Interviewer: How does a nanobody cover a surface that mixes greasy side chains with charged ones, without stranding a charge away from water? The target is the transcription factor NusG from Thiohalocapsa.

Target: MSERLRWHVVRTKPRQETIALTNLQRQGYETFLPQYRTTIGKRRKPATVPLFPGYIFVGIQPAQQAYDPIRSTFGTLGLVRFGDRIPALPQHIIDTLRERERRILHPQATHFAPGDTVLIVDGPFAGLNGIFQVASGSERVRILLDLLGRTVTATVDKANIAPRP

Starting nanobody: QVQLVESGGGLVQAGGSLRLSCAASGYTSSINVMGWFRQAPGKEREGVAAMNLVIDFTLYADSVKGRFTISRDKGKNTVYLQMDSLKPEDTATYYCAASTSPFFEDEFDHWGQGTQVTVSS

Computed backbone of the complex, before any changes:
């Protein structure tokens, strides 16, 4: 078997994650845009949105593919860097994110225990971490959040939280 | 509104070890990345290590890989830099930094005041 994919993070233009994804796929790159379902705007319309707004994952075969075309791809702003390095994510992180996305998009009975750390994927607290407390009926859960240095309790749909890695 | 406080700097002989700590306080719920940077006199500030707090992914500058380890306390807004096998070239002011971006981006939003690390030969 040849070389494994090297996974990197690509910054996209605002709200152009899908455009960037499609354009990179056309060039033969492996791509991954984790998403979740939510409601957006004051009218609370249903939507599927990126889990990490402004970012996508790109898998590169370094022996067969160049890095330079990614920077000039419509919808992208470039590869995410740390200093002079372009960080590579281990494959298992990508695999974990794919599995967690599958659970978020296809809500199933997910068993959380009190004290579990969860990621909030919908609502005004989307992107925040919380501590699972208790199920509140079949479809909702109570979680603890740290907001502005205060602990607050929020009740959210069970389908709108995911396990932390 | 986010305050970062470093500690653990000091003077150490080459080959020795230090452990830096960075405590974050204030509005910390939107912080996704914490990291360590350093600056020696007359040099540009450089990234040393960083950690994505959402997926527990870490990375290191090549010059410190295998010698430095970034870690954190679960449930706390504190990250650590364990520095082993220290060399005189590691002498610098070390800064803690934090970002609201979900990944390692060009600009970190919050910075500590720095702590001096001096490694004598």
């Amino acid at each position: 078997m040849s070389e494994r994919l090297r996974w990197h993070v690509v910054r996209t233009k605002p709200r152009q994650e899908t455009i960037a994804l499609t354009n990179l796929q056309r060039q033969g790159y492996e791509t991954f845009l984790p998403q979740y379902r939510t409601t957006i705007g004051k009218r609370r319309k249903p939507a599927t949105v990126p889990l990490f707004p402004g970012y996508i994952f790109v898998g590169i075969q370094p022996a067969q593919q160049a890095y330079d075309p990614i920077r000039s791809t419509f919808g992208t702003l470039g590869l995410v860097r740390f200093g002079d390095r372009i960080p590579a994510l281990p494959q298992h992180i990508i695999d974990t994110l794919r599995e967690r996305e599958r659970r978020i998009l296809h809500p199933q009975a997910t068993h959380f225990a009190p004290g579990d750390t969860v990621l909030i994927v919908d609502g005004p607290f989307a992107g925040l971490n919380g501590i699972f407390q208790v199920a509140s009926g079949s479809e909702r859960v109570r979680i603890l959040l740290d907001l502005l240095g205060r602990t607050v309790t929020a009740t959210v749909d069970k389908a709108n939280i995911a396990p932390r890695p | 509104q986010v305050q970062l406080v470093e500690s653990g700097g000091g003077l150490v002989q080459a080959g020795g070890s230090l452990r830096l700590s960075c405590a974050a306080s204030g509005y910390t719920s939107s912080i996704n990345v914490m990291g360590w940077f350093r600056q020696a006199p007359g040099k540009e500030r450089e990234g040393v290590a960083a950690m994505n707090l959402v997926i527990d992914f870490t990375l290191y500058a090549d010059s410190v890989k295998g010698r430095f380890t970034i870690s954190r306390d679960k449930g706390k807004n504190t990250v650590y830099l364990q520095m082993d096998s220290l060399k005189p070239e590691d002498t610098a002011t070390y800064y803690c930094a934090a970002s609201t971006s979900p990944f390692f981006e060009d600009e970190f939003d919050h910075w500590g005041q720095g702590t001096q690390v001096t490694v004598s030969s």

Designer: Every structure and binding effect here is a model prediction, not an experimental finding. Numbering runs sequentially along each chain, not by an antibody scheme. Each round edits the incumbent, the best design so far.

Interviewer: Classify the predicted effect of Y27F and S30F, in CDR1, on affinity: enhancing, neutral or detrimental?

Designer: Enhancing, so both carry forward. Binder residue 27 moves from target L148 to L144 and T151. S30 has no lasting contact, whereas F30 lies across target G130, I131, L144, L145 and D146. Covering this largely nonpolar patch plausibly helps, though the edits share the credit.

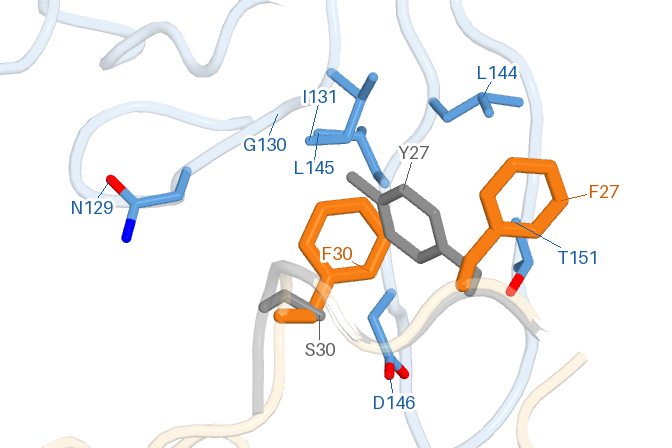
Y27F and S30F near target I131, L144 and T151, old binder laid onto the new pose, with old side chains gray, new ones orange and target residues blue. In every panel, a dashed line is a polar contact in that particular model; the text follows the consensus of the predictions, so the two can differ.

Interviewer: Do F103D, D106S and H110K, in CDR3, make the binder less effective?

Designer: Yes, far less, by prediction. In the incumbent, F103 nestles against target V9, F52, Y55 and F57, while D106 hydrogen-bonds to target G83's backbone and H110 to target D146. The variant has no reliable placement. Burying aspartate among those rings would be costly, but any of the edits could contribute.

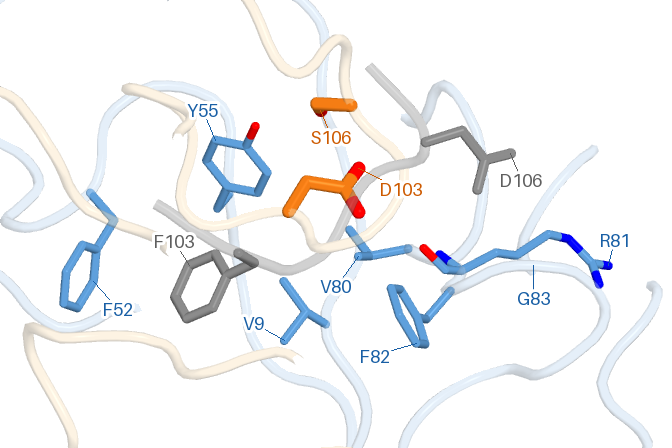
F103D and D106S on the earlier design's pose, near target F52, Y55 and G83.

Interviewer: Do F30S and CDR3's E105D push affinity up or down?

Designer: Neither way, the model suggests, so the incumbent stays. S30 replaces broad packing with a hydrogen bond to target D146. Residue 105 trades a hydrogen bond to target Y55 for a salt bridge with target R11. These may compensate, so the ring at 30 looks dispensable here.

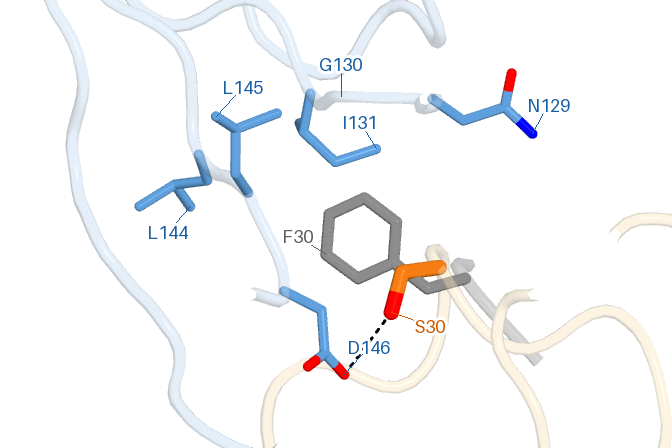
F30S beside target I131, L144 and D146.

Interviewer: With L59W in CDR2 and D106Q, is the binder stronger or weaker?

Designer: Neither; predicted binding is about equal, and the incumbent stays. W59 keeps leucine's contacts with target F82 and P87 and adds R85. Q106 retains the bond to target G83 and touches R81. Extra contact need not mean extra affinity.

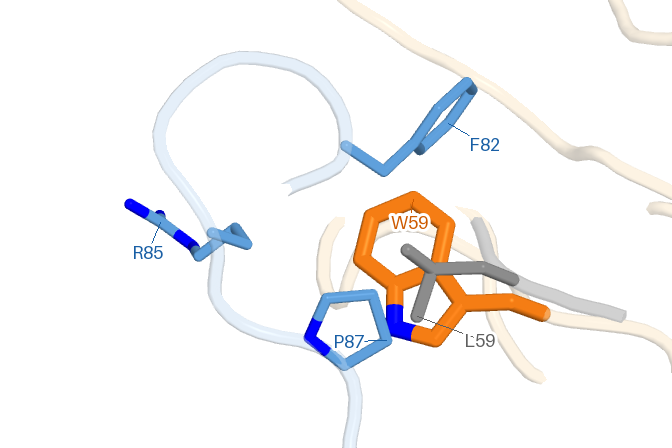
L59W beside target F82, R85 and P87.

Interviewer: Rank F103N with H110Q against the incumbent.

Designer: The incumbent is predicted to bind far more strongly. The variant finds no convincing pose. Asparagine is uncharged, but too small and polar to mimic F103 in the target's aromatic cluster. Binder H110, the partner of target D146, also changes again, so the blame remains shared.

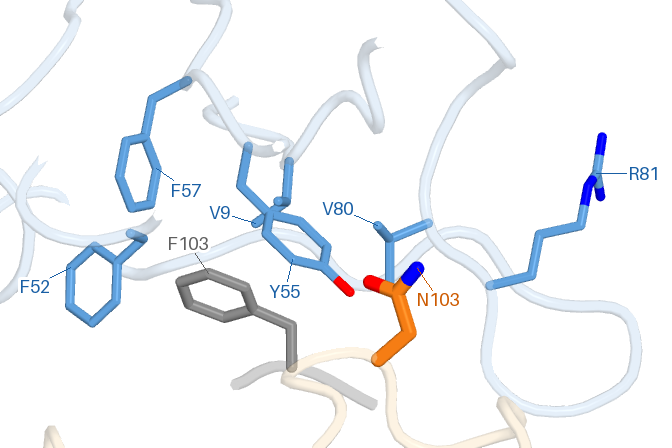
F103N on the earlier design's pose, near target V9, F52, Y55 and F57.

Interviewer: How would you classify S101G with D106N, in CDR3?

Designer: Neutral in the predictions, so neither is kept. S101 only grazes target Y55, and D106 bonds to target G83. Neither replacement holds a steady contact, suggesting those interactions contribute little.

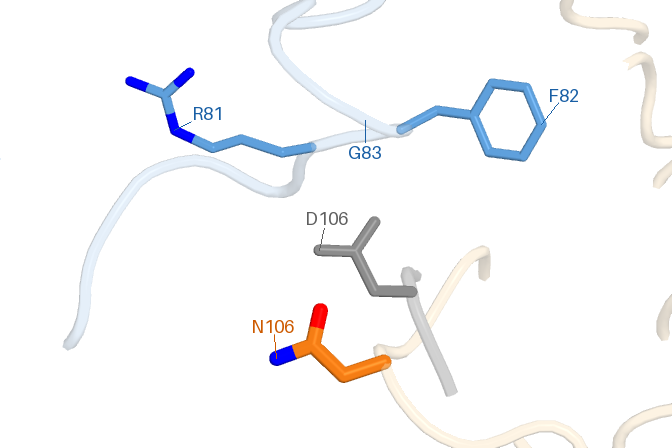
D106N near target R81, F82 and G83.

Interviewer: Do I55L in CDR2 and F104V in CDR3 make it less effective?

Designer: No, it is predicted to be more effective, and becomes the incumbent. Binder residue 55 still meets target I93, and 104 still meets target F82. Binder D106 gains a backbone-to-backbone hydrogen bond with target R81, and both D106 and F108 now touch target F82. Perhaps the smaller valine lets CDR3 settle closer.

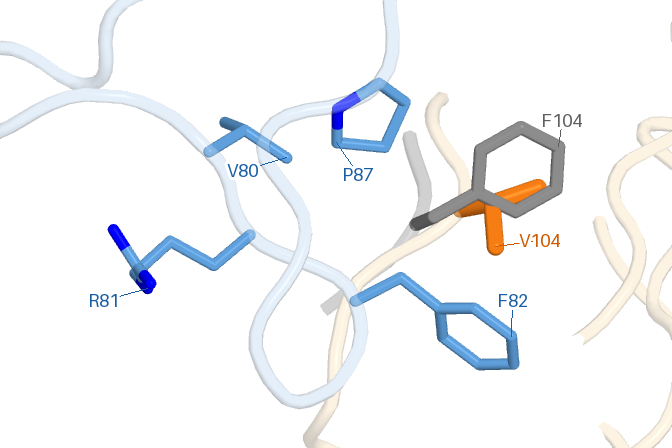
F104V beside target V80, R81, F82 and P87.

Interviewer: Up or down for F27L with S29D, in CDR1?

Designer: Predicted affinity holds level, so the incumbent stands. L27 touches target L144 and T151 just as phenylalanine does, and residue 29 stays against target I131. Position 27 apparently needs no ring.

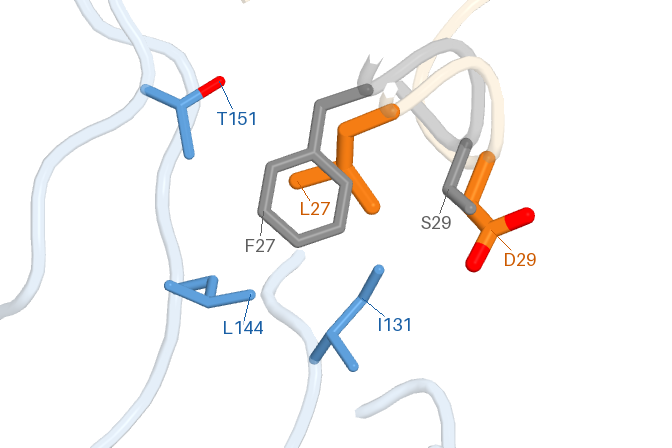
F27L and S29D beside target I131, L144 and T151.

Interviewer: Which describes A50K and F57W, in CDR2, with S101E: stronger or weaker?

Designer: Stronger, as modelled, and all three carry forward. Binder F57 touches target L89 and P90; the wider tryptophan adds V9, P87, A88 and I93. Residue 50 stays against target F82, and 101 hydrogen-bonds to target Y55 before and after, although binder F37 and V104 lose target F82. The indole's nonpolar coverage is a likely contributor, but is not isolated.

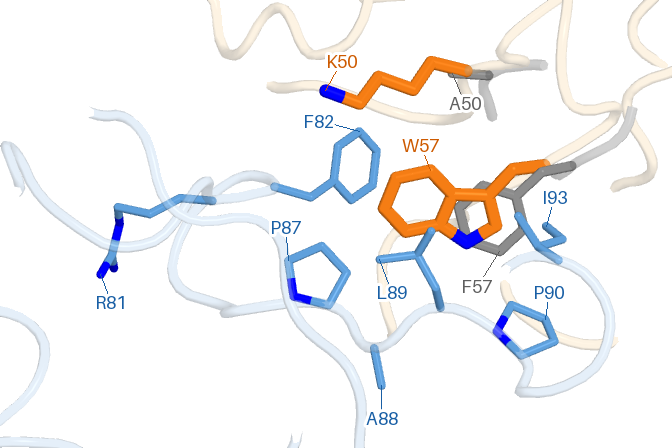
F57W and A50K near target F82, P87, L89, P90 and I93.

Interviewer: How does F30L with L55A rank?

Designer: About level in predicted binding, so nothing changes. L30 keeps target G130 and I131 and adds N129, but leaves L144, L145 and D146. Binder L55 rests on target F52, I93 and L97, which alanine only brushes. Full coverage there seems optional.

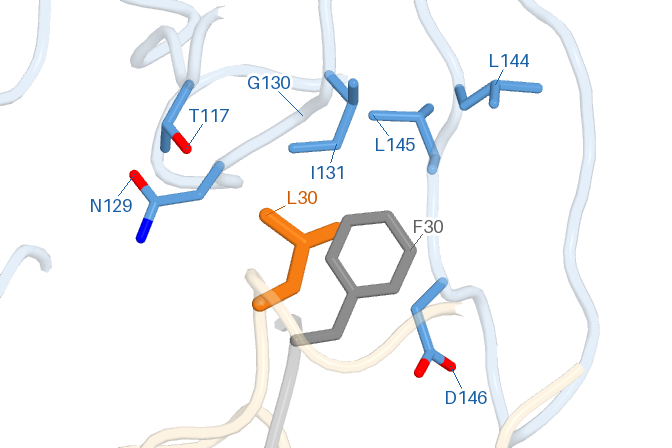
F30L near target N129, G130, I131 and L144.

Interviewer: Enhancing, neutral or detrimental: F27N with W57V?

Designer: Strongly detrimental, by prediction, and discarded. N27 swaps packing on target L144 and T151 for a hydrogen bond to T151. V57 keeps target L89, P90 and I93 but gives up V9, P87 and A88. Two nonpolar contact areas shrink at once, which probably explains the drop.

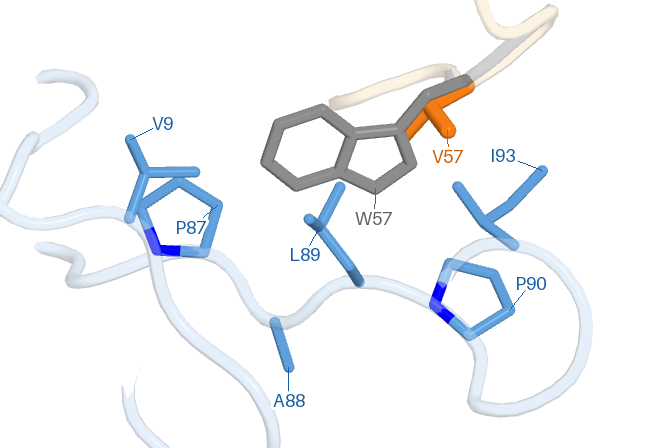
W57V beside target V9, P87, A88, L89, P90 and I93.

Interviewer: Do V54F and L55D, in CDR2, reduce effectiveness?

Designer: Yes, sharply in the model, so the incumbent remains. V54 hardly reaches target R100, and L55 faces target F52, I93 and L97; the variant cannot be placed with confidence. Since alanine is tolerated at 55, I suspect the cost of burying a charge, though F54's bulk could also interfere.

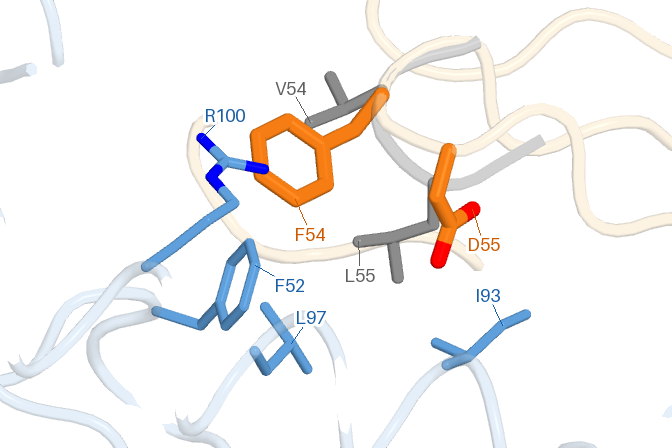
V54F and L55D on the earlier design's pose, near target F52, I93, L97 and R100.

Interviewer: Which way do T100Y and E105I, in CDR3, move affinity?

Designer: Down, as computed, and neither is kept. Y100 adds a hydrogen bond to threonine's existing contact with target D146. I105 keeps target V80 and R81 and adds F82, but loses glutamate's bond to the R81 backbone. That loss may matter, as may binder F30 slipping off target D146.

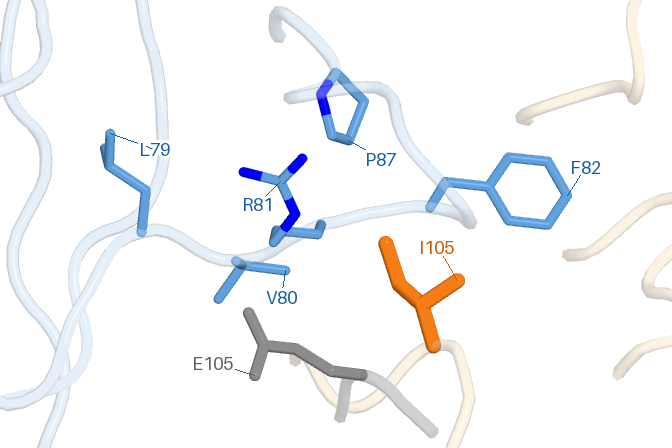
E105I beside target V80, R81 and F82.

Interviewer: Stronger or weaker with L55S, L59A and F103Y?

Designer: Weaker by prediction, and in a different pose; the incumbent stays. Y103 leaves the aromatic cluster for target R15, E17, T48, V49 and P50. S55 leaves its hydrophobic patch, and A59 loses target F82 and P87. With three anchoring contacts altered, I cannot single out tyrosine's hydroxyl.

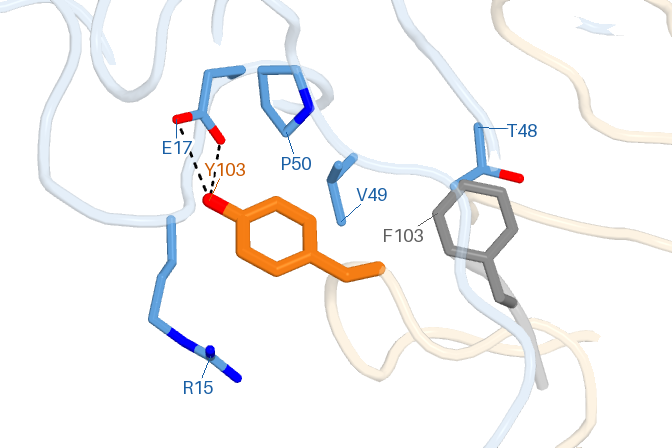
F103Y near target R15, E17, T48, V49 and P50, with the old binder laid onto the new pose.

Interviewer: Rank F27I with F30I against the incumbent.

Designer: They look equivalent in the model, so the incumbent holds. I27 keeps target T151 and exchanges L144 for I131. I30 covers target N129, G130 and I131, much as leucine does. This patch seems to accept several nonpolar shapes.

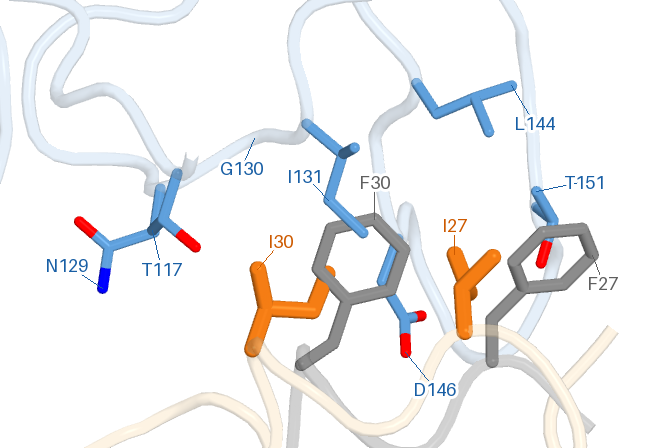
F27I and F30I near target N129, G130, I131 and T151.

Interviewer: Which design is best overall?

Designer: The one carrying Y27F, S30F, A50K, I55L, F57W, S101E and F104V. It is predicted to bind far better than the start, with a confidently modelled interface.

Final nanobody: QVQLVESGGGLVQAGGSLRLSCAASGFTSFINVMGWFRQAPGKEREGVAKMNLVLDWTLYADSVKGRFTISRDKGKNTVYLQMDSLKPEDTATYYCAASTEPFVEDEFDHWGQGTQVTVSS

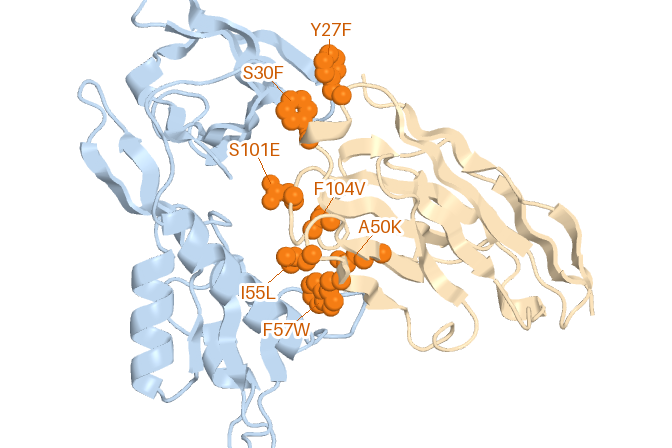
The final complex, target pale blue and binder pale orange, with side chains that differ from the start as orange spheres.

Interviewer: What does this target want from a binder?

Designer: The predictions favor phenylalanine at binder 103 against target V9, F52, Y55 and F57, and tryptophan at 57 along target P87 to I93. They favor nonpolar side chains at 27, 55 and 59, with latitude in size, while 30 and 106 are permissive. An acid at 105 and histidine at 110 supply polar contacts worth keeping. Avoid polar replacements at 27, 55 and 103, and shrinking 57, bearing in mind that each warning comes from edits made in combination.